# Mutating a nanobody against a peptidase A1 domain

The surface this nanobody covers is a patch of short strands and loops, where acidic and polar side chains lie among nonpolar ones. It belongs to a peptidase A1 domain-containing protein from Pecora. All structures and binding effects here are inferred by computation, and none has been observed experimentally.

Target sequence: MEEYGFEDITFDGILGLNYPNMSSSGAIPIFDKLKNEGAISEPVFAFYLSKDEQEGSVVMFGGVDHRYYKGELNWVPLIQAGDWMVHMDSISMRRKVIACSGGCEAVVDTGVSVIKGPRTLVDNIRKLIGATPWGSKHYVSCFVDLPSIIFTINGINYPVPARAYILKNYRGCYFIFEEIAVSPPIETWILGDIFLRLYFSVYDRGNDRIGLARAV

Starting nanobody: QVQLQESGGGLEQAGDSLRLSCAASGLISSNGVMGWFRQAPGKEREFVAYIALRGGYTYYTNSVKGRFTISRDNAKNTVYLQMNSLKPEDTAVYYCARVRLRYGYFDDDYDVYWGQGTQVTVSS

Predicted starting complex, target first:
Amino acid sequence: MEEYGFEDITFDGILGLNYPNMSSSGAIPIFDKLKNEGAISEPVFAFYLSKDEQEGSVVMFGGVDHRYYKGELNWVPLIQAGDWMVHMDSISMRRKVIACSGGCEAVVDTGVSVIKGPRTLVDNIRKLIGATPWGSKHYVSCFVDLPSIIFTINGINYPVPARAYILKNYRGCYFIFEEIAVSPPIETWILGDIFLRLYFSVYDRGNDRIGLARAV
Amino acid sequence: QVQLQESGGGLEQAGDSLRLSCAASGLISSNGVMGWFRQAPGKEREFVAYIALRGGYTYYTNSVKGRFTISRDNAKNTVYLQMNSLKPEDTAVYYCARVRLRYGYFDDDYDVYWGQGTQVTVSS
């Protein structure tokens, strides 16, 4: 078999990629079924999210396709096998640490559309960018030049530019990070599709690690 | 099956240091976390620090950051809590624990093995 990362996907579409559990999606992960039936030789899958949603998004099983990312994969060990959760070094803006000071936990979750964090820290970011509440959203001027929010993981910086964390609707431009409803004891951030659309992700159950690289 | 034995507790003055040890029998797995919790009189048990058994990453509650350091000696199957710049509010029974996380969450009854606890008293 071609176990050497020459993918290919045998399925198209968006799948639930959590470990087997009682996830809110209710779906049995297709990855575990394929592995249990011997359909893939390496316990690796990779996920490319198209910015056009549902068009061009790719899930790869048994290997990675180098056409979907730039440079080299940066491997990040899982804090604990069984969870797609890694150590994150910091979150910064304008060269100042604004969250995750001294390190925190980051959950990588393709089932979440945004980035989520503790309420007080998300509120602090809203304040720093000048976002003000109106209804259920927090608005900024569409003409303000906002900096990247930089997620540092395993010593590598992953910038999230304003075009990715500010969206526009009929009312104006708004900040899209959300709060975790009930936070765990340790500061935790959920890196959802906003992040994963920018950064190609590889999920290696064999070595209990996540690979990250800039998406094409 | 896992047995955790804390040691090193005692009576200290504010500003002093103390080192707690937690020896684990049968703990050879690289999966999960070990940590310290504490319970002051009349209060709920609270998280103090974790160390991940894979990778050795450490996590601290805000009130101890910069003062306490958790570390592990894999050869001795022992976890340490170095407690510097002690304050009277650090007075508590300190429990070693082995914890299986579920995306950062855990249930005290089902996900945690607890040690017996060791008393730390800090006088002003």
């Amino acid at each position: 078999m071609e176990e050497y990362g020459f993918e290919d996907i045998t399925f198209d579409g968006i799948l639930g990629l959590n470990y087997p559990n009682m996830s809110s999606s209710g779906a049995i992960p297709i990855f575990d079924k394929l592995k249990n039936e011997g359909a893939i030789s390496e316990p690796v899958f990779a996920f490319y999210l198209s910015k056009d949603e549902q068009e061009g998004s790719v899930v790869m099983f048994g290997g990675v396709d180098h056409r979907y990312y730039k440079g080299e994969l940066n491997w990040v060990p899982l804090i604990q096998a069984g969870d797609w959760m890694v150590h994150m070094d910091s979150i910064s803006m304008r060269r100042k640490v604004i969250a995750c000071s001294g390190g925190c936990e980051a959950v990588v979750d393709t089932g979440v559309s945004v980035i989520k964090g503790p309420r007080t820290l998300v509120d602090n970011i809203r304040k720093l960018i000048g976002a003000t509440p109106w209804g259920s959203k927090h608005y900024v001027s569409c003409f303000v030049d906002l900096p990247s929010i930089i997620f540092t993981i395993n010593g590598i910086n992953y910038p999230v530019p304003a075009r990715a964390y500010i969206l526009k609707n009929y009312r104006g431009c708004y900040f899209i990070f959300e709060e975790i409803a009930v936070s765990p004891p340790i500061e935790t951030w959920i890196l959802g599709d906003i992040f994963l659309r920018l950064y190609f992700s590889v999920y290696d159950r064999g070595n209990d690690r996540i690979g990250l690289a800039r998406a094409v | 099956q896992v047995q955790l034995q804390e040691s090193g507790g005692g009576l200290e003055q504010a500003g002093d240091s103390l080192r707690l040890s937690c020896a684990a029998s049968g703990l050879i797995s690289s999966n999960g976390v070990m940590g310290w919790f504490r319970q002051a009189p009349g209060k709920e048990r609270e998280f103090v620090a974790y160390i991940a058994l894979r990778g050795g990453y450490t996590y601290y509650t805000n009130s101890v950051k910069g003062r306490f350091t958790i570390s592990r000696d894999n050869a001795k199957n022992t976890v340490y809590l170095q407690m510097n710049s002690l304050k009277p509010e650090d007075t508590a029974v300190y429990y070693c624990a082995r914890v299986r996380l579920r995306y950062g969450y855990f249930d005290d009854d089902y996900d945690v093995y607890w040690g017996q606890g060791t008393q730390v008293t800090v006088s002003s």

Residues are numbered sequentially along each chain, without an antibody numbering scheme. Each mutant is compared with the baseline, the best design up to that point.

## CDR2 and CDR3 on the target's strands

Does Y103F damage the interface between the binder and the target? Yes, predicted binding suffers greatly. In the baseline, Y103 of CDR3 rests against the target's D83, W84 and V107. It hydrogen bonds to the backbone of W84, while its own backbone bonds to D83. Phenylalanine keeps the ring but lacks the hydroxyl, and the mutant has no reliable pose. This suggests that a ring alone is insufficient here.

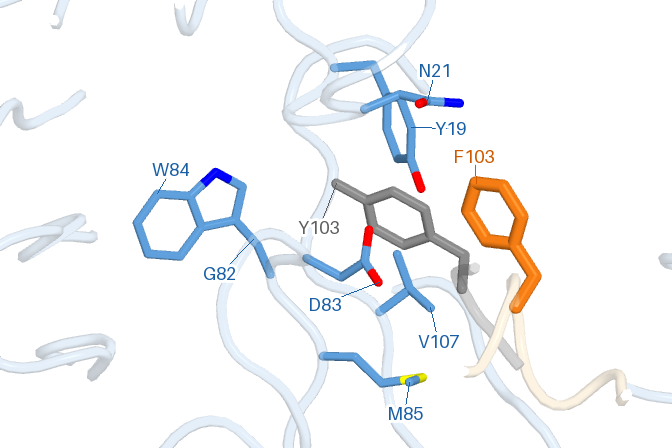
Y103F, with the old side chain in gray, the new one in orange and target residues, including D83, W84 and V107, in blue. Here and below, any dashes link polar atoms that lie close in one sampled model; the text counts only contacts that most of the models share.

If we make Y59L, do we lose affinity? Yes, predicted affinity falls steeply. Y59 of CDR2 hydrogen bonds to the target's H87 and lies against H87, C104, E105 and I186. With leucine, no convincing complex emerges. A shorter, branched side chain probably cannot cover the same area, and it cannot make the hydrogen bond.

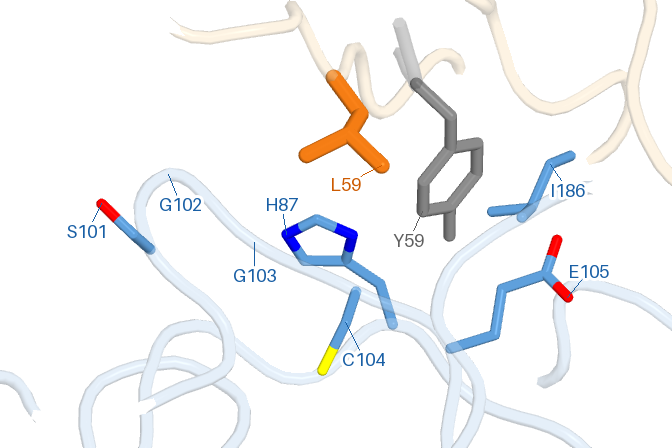
Y59L beside the target's H87, C104, E105 and I186.

If L101Y went into the binder, would the complex be more or less stable? Much less stable, by prediction. L101 of CDR3 touches the target's M85 and bonds to Q80 through its own backbone. Tyrosine could in principle keep that bond, yet the mutant's placement is uncertain. The larger ring may fit poorly where leucine sits.

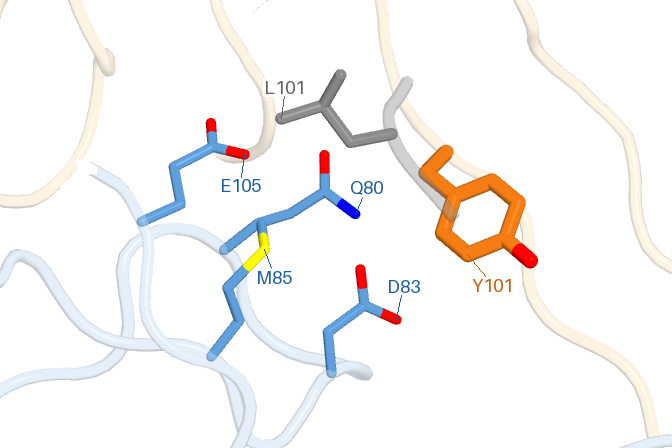
L101Y laid onto the baseline pose, near the target's Q80, D83, M85 and E105.

In what direction, if any, would A52S move binding? Upward, in the prediction. Position 52 of CDR2 only grazes the target's I79, whether it holds alanine or serine, so its contacts do not explain the gain. The added hydroxyl might help to settle the loop. A52S is carried forward into the baseline.

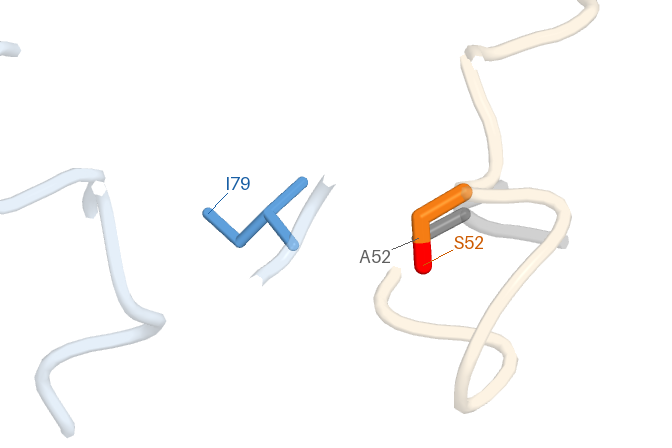
A52S next to the target's I79.

## The loops across the patch

Would Y59V, L101Q and R102Y together harm the interface? Yes, they are expected to harm it badly. Valine removes the ring and hydroxyl that meet the target's H87. In CDR3, glutamine puts a polar group at the position whose backbone bonds to the target's Q80, and tyrosine replaces an arginine that only brushes the target's D83. No dependable pose results, and the blame cannot be divided among the three.

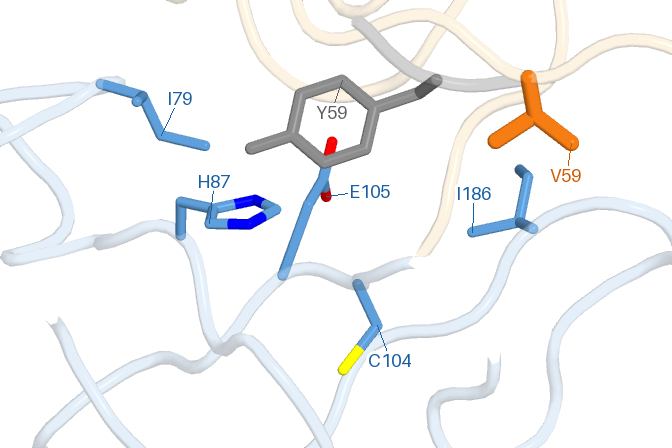
The Y59V mutation of this mutant, with the target's I79, H87, C104, E105 and I186.

Do N31F, Y57K and F106M cost us affinity? Yes, modelled affinity drops sharply. In the baseline, N31 of CDR1 sits against the target's A81 and hydrogen bonds to its backbone. Y57 of CDR2 leans on the target's H87, and F106 of CDR3 on P185. The mutant trades an amide for a nonpolar ring and two rings for flexible chains. Any of these could account for its failure to settle on the target.

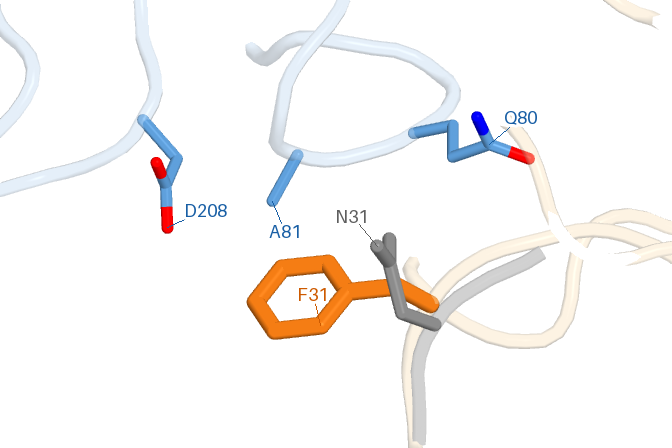
N31F laid onto the baseline pose, near the target's Q80, A81 and D208.

With Y103R in the binder, is the complex more or less stable? It is computed to be far less stable. Arginine can donate hydrogen bonds, but it is longer and more flexible than tyrosine, and it is charged. In this baseline it apparently cannot replace the ring's fit against the target's D83, W84 and V107, and no trustworthy pose is found.

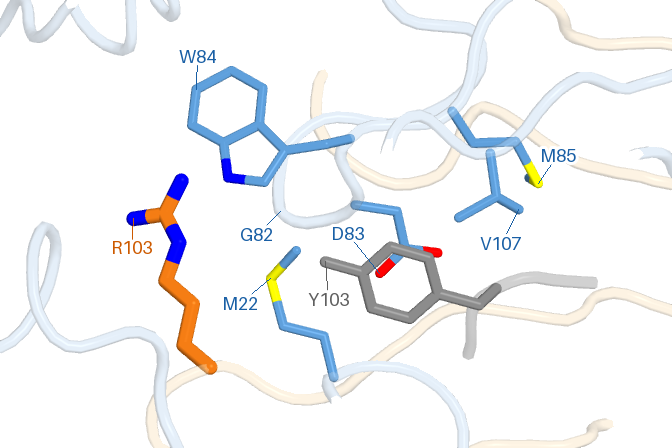
Y103R laid onto the baseline pose, among target residues including D83, W84, M85 and V107.

Which way, if any, do G32S, L101F and Y105F move binding? Far downward, according to the prediction. G32 of CDR1 just reaches the target's Q80, which also bonds to the backbone of the binder's L101, so both mutations add bulk near that residue. Y105 of CDR3 lies on the target's S183 and P184 and hydrogen bonds to the backbone of V182, which a phenylalanine side chain cannot do. The pose becomes uncertain, perhaps through crowding, the missing hydroxyl or both.

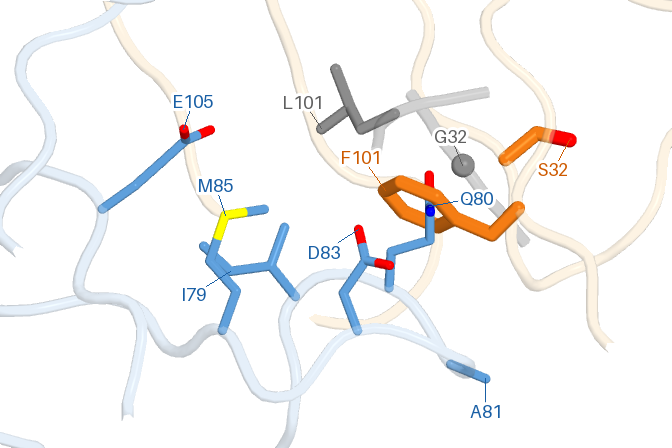
L101F and G32S laid onto the baseline pose, near target residues including Q80, A81, D83 and M85.

Is the interface damaged by Y50M, Y59W and Y105L? Yes, binding is predicted to suffer heavily. In the current baseline, Y50 of CDR2 hydrogen bonds to the target's E105 and, like Y59, rests on I186. This mutant removes three tyrosines that each combine packing with a hydrogen bond. Methionine and leucine lack the ring and hydroxyl, while tryptophan is bulkier and places its donor differently. No credible complex is modelled, and no single mutation can be held responsible.

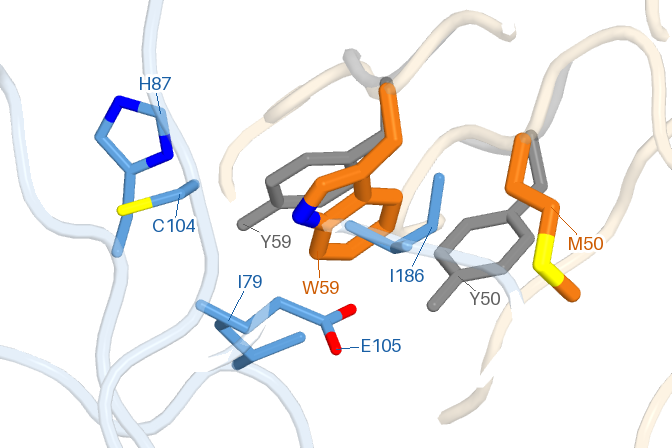
Y59W and Y50M laid onto the baseline pose, with the target's I79, H87, C104, E105 and I186.

## CDR1's edge and the CDR2 tyrosines

If we make S29D, does affinity fall? Yes, the expected fall is large. S29 of CDR1 has no lasting contact with the target, yet the aspartate mutant lacks a reliable pose. The contacts offer no explanation. A changed loop shape is one possibility, as is an extra negative charge approaching a surface that already carries acidic residues.

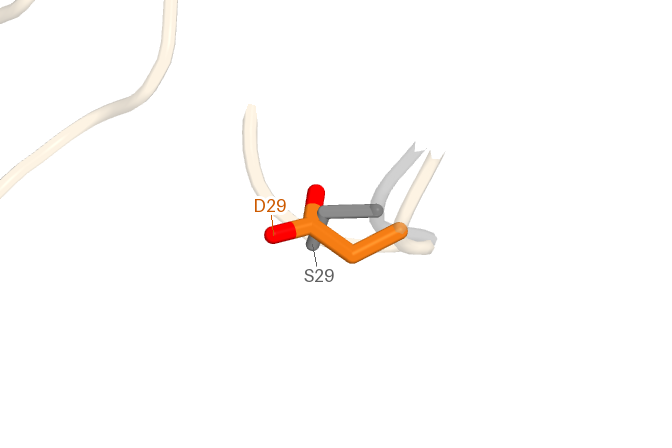
S29D laid onto the baseline pose, with no target residue close enough to be drawn.

Would Y59F leave the complex more or less stable? Less stable, in the model. The phenylalanine ring still lies against the target's H87, C104, E105 and I186, and now reaches I79 too, while the binder's L101 gains contact with the target's M85. However, the hydrogen bond to H87 is gone. Since this mutant keeps a pose and Y59L does not, the ring probably does much of the work, with the hydroxyl adding to it.

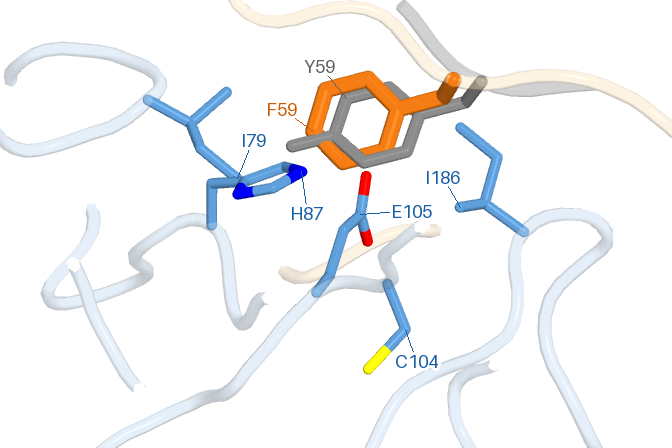
Y59F among the target's I79, H87, C104, E105 and I186.

Where, if anywhere, does Y50G take binding? Predicted binding goes a long way down. Glycine gives up both the hydrogen bond to the target's E105 and the contact with I186, and the nanobody shifts. The binder's R54 loses its bond to the backbone of the target's D208, Y59 comes off I186, and Y103 stops packing against D83. Y50 therefore seems to help position the whole binder.

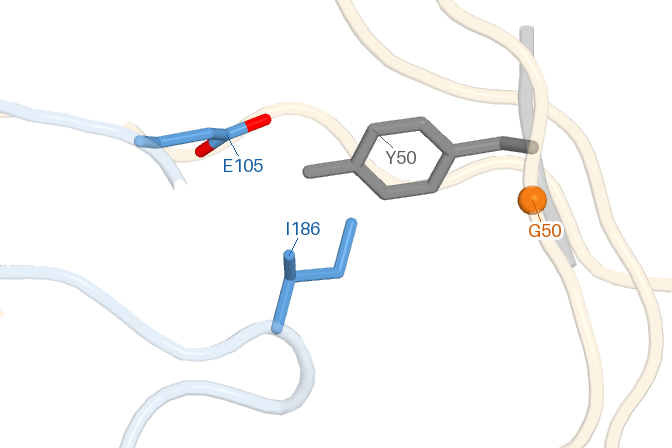
Y50G beside the target's E105 and I186.

## CDR3 and its neighbouring loops

Do S52A, V99I and D107P hurt the interface? Yes, the computed damage is severe. S52A undoes the earlier gain beside the target's I79. In CDR3, V99 only skims the target's Q80 and D107 makes no consistent contact, so little direct interaction is at stake. The contacts do not explain why the pose becomes uncertain, although proline restricts the backbone and could reshape the loop.

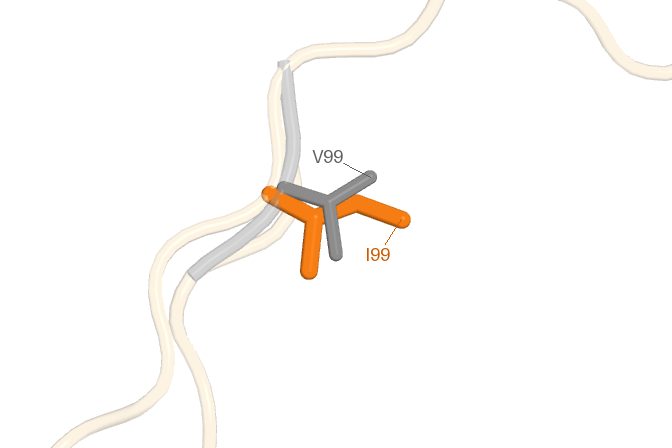
V99I laid onto the baseline pose, with no target residue near enough to be shown.

If we combine N31V, Y57I and R102S, do we lose affinity? Yes, a great deal of predicted affinity. Valine has no side-chain group to bond with the backbone of the target's A81, and isoleucine offers H87 no flat ring. Serine removes a positive charge near the target's D83. The mutant finds no firm placement. Both mutants that alter N31 and Y57 fare poorly, but neither isolates one position.

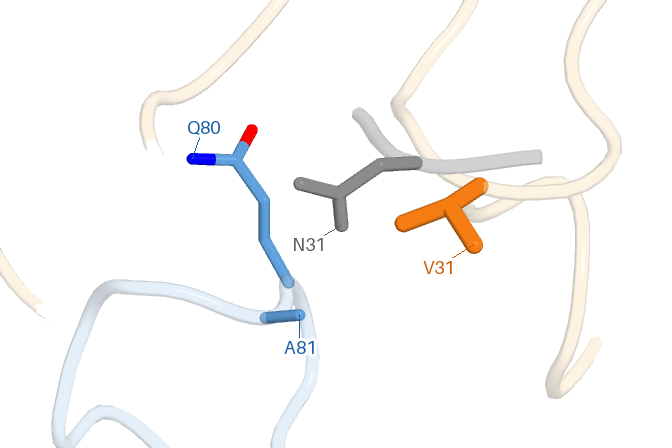
N31V laid onto the baseline pose, near the target's Q80 and A81.

If Y103H went in, would the complex be more or less stable? It is expected to be much less stable. Histidine is both aromatic and polar, but it is shorter than tyrosine and may be unable to reach the target's W84 backbone while resting on V107. As with phenylalanine and arginine introduced alone, the model cannot place the binder with confidence.

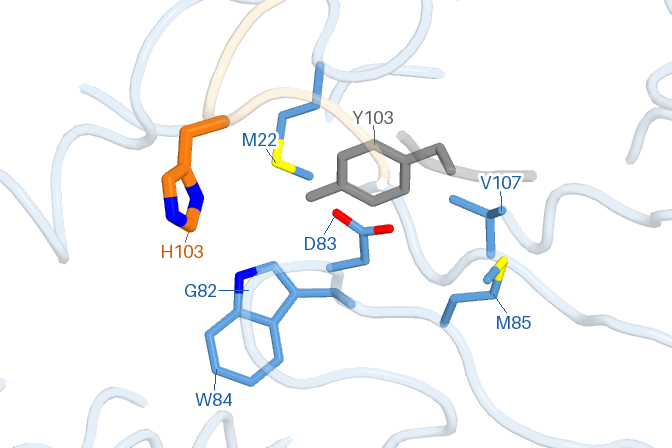
Y103H laid onto the baseline pose, near target residues including D83, W84, M85 and V107.

In what direction, if any, would Y103R, D109N and V112G move binding? Upward, by prediction. R103 keeps the contact with the target's V107, gives up tyrosine's contacts with D83 and W84, and forms a salt bridge with the target's D109. The binder's own positions 109 and 112, both in CDR3, make no sustained contact before or after.

The rest of the interface adjusts too. The binder's Y59 exchanges its hydrogen bond to the target's H87 for one to the backbone of E187. The binder's R100 bonds to the backbone of A81, and L101 gains contact with M85. Meanwhile, framework residue F47 leaves the target's P185, and R54 loses its bond to the backbone of L78.

Because Y103R alone does so poorly, D109N, V112G or both appear to be needed with it. Removing a negative charge from the loop, or making it more flexible, may let arginine reach its acidic partner. All three mutations are carried forward.

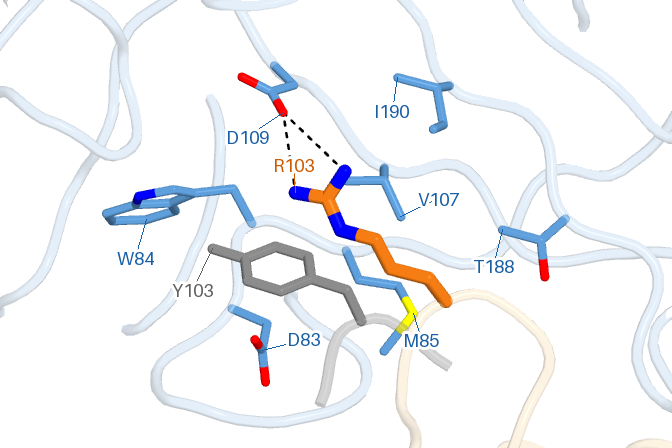
The Y103R mutation of this mutant, with target residues including V107, D109, T188 and I190.

Would G32N, L101G and Y105I damage the interface? Yes, modelled binding suffers badly. In this baseline, the binder's L101 rests on the target's Q80 and M85, and Y105 lies over P184 and P185. Glycine removes the leucine side chain, isoleucine replaces a ring well suited to prolines, and asparagine adds bulk where G32 approaches Q80. No reliable pose remains, and the separate effects are unknown.

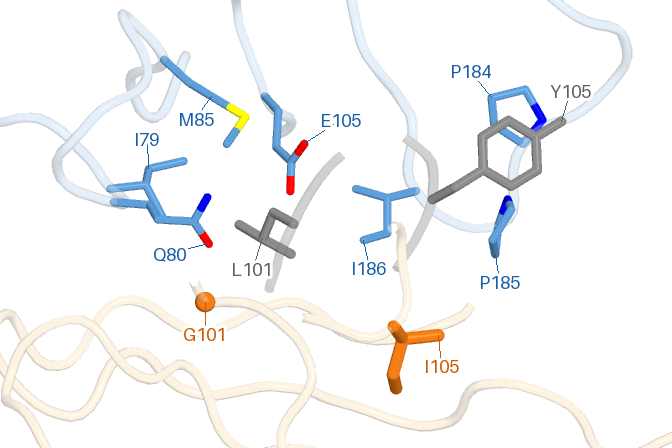
L101G and Y105I laid onto the baseline pose, near target residues including Q80, M85, P184 and P185.

## The whole interface

The best design carries A52S, Y103R, D109N and V112G. Its predicted binding is far better than that of the starting nanobody, and its interface is modelled with confidence.

Final nanobody: QVQLQESGGGLEQAGDSLRLSCAASGLISSNGVMGWFRQAPGKEREFVAYISLRGGYTYYTNSVKGRFTISRDNAKNTVYLQMNSLKPEDTAVYYCARVRLRRGYFDDNYDGYWGQGTQVTVSS

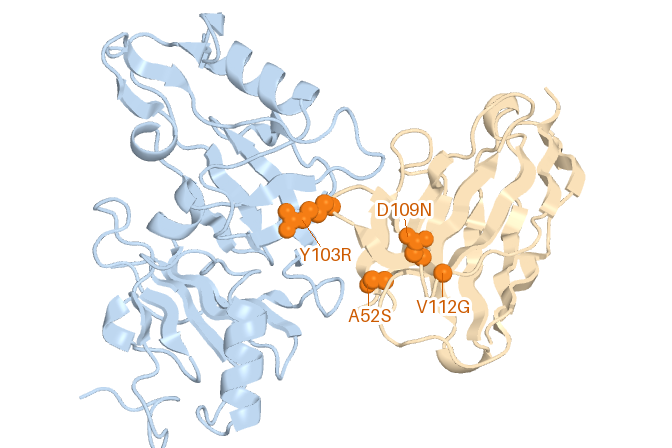
The final complex, with the target in pale blue, the binder in pale orange and the side chains that differ from the start as orange spheres.

What does this target want from a binder? The predictions favor tyrosines at binder positions 50 and 59, whose rings rest on the target's I186 and whose hydroxyls can supply hydrogen bonds, in the final design to E105 and the backbone of E187. They also favor serine at 52 and leucine at 101, the latter against the target's Q80 and M85.

At binder position 103, the preference depends on the rest of CDR3. Tyrosine is the best residue tried in the original loop, whereas arginine, paired with the target's D109, is favored when D109N and V112G accompany it in the binder.

Other contacts look worth preserving, though none is tested alone. The binder's N31 bonds to the backbone of the target's A81, and R100 forms a salt bridge with D83. The binder's G104 uses its backbone to bond to the target's I186 and T188, and the rings of Y57, Y105 and F106 cover H87, the P184–P185 pair and I186, respectively.

The predictions argue against removing the ring or hydroxyl at binder position 59, glycine at 50, tyrosine at 101, aspartate at 29, and phenylalanine, histidine or arginine as a lone mutation at 103. They also counsel care with loop residues that make no direct contact, since mutating them can help or harm the modelled complex.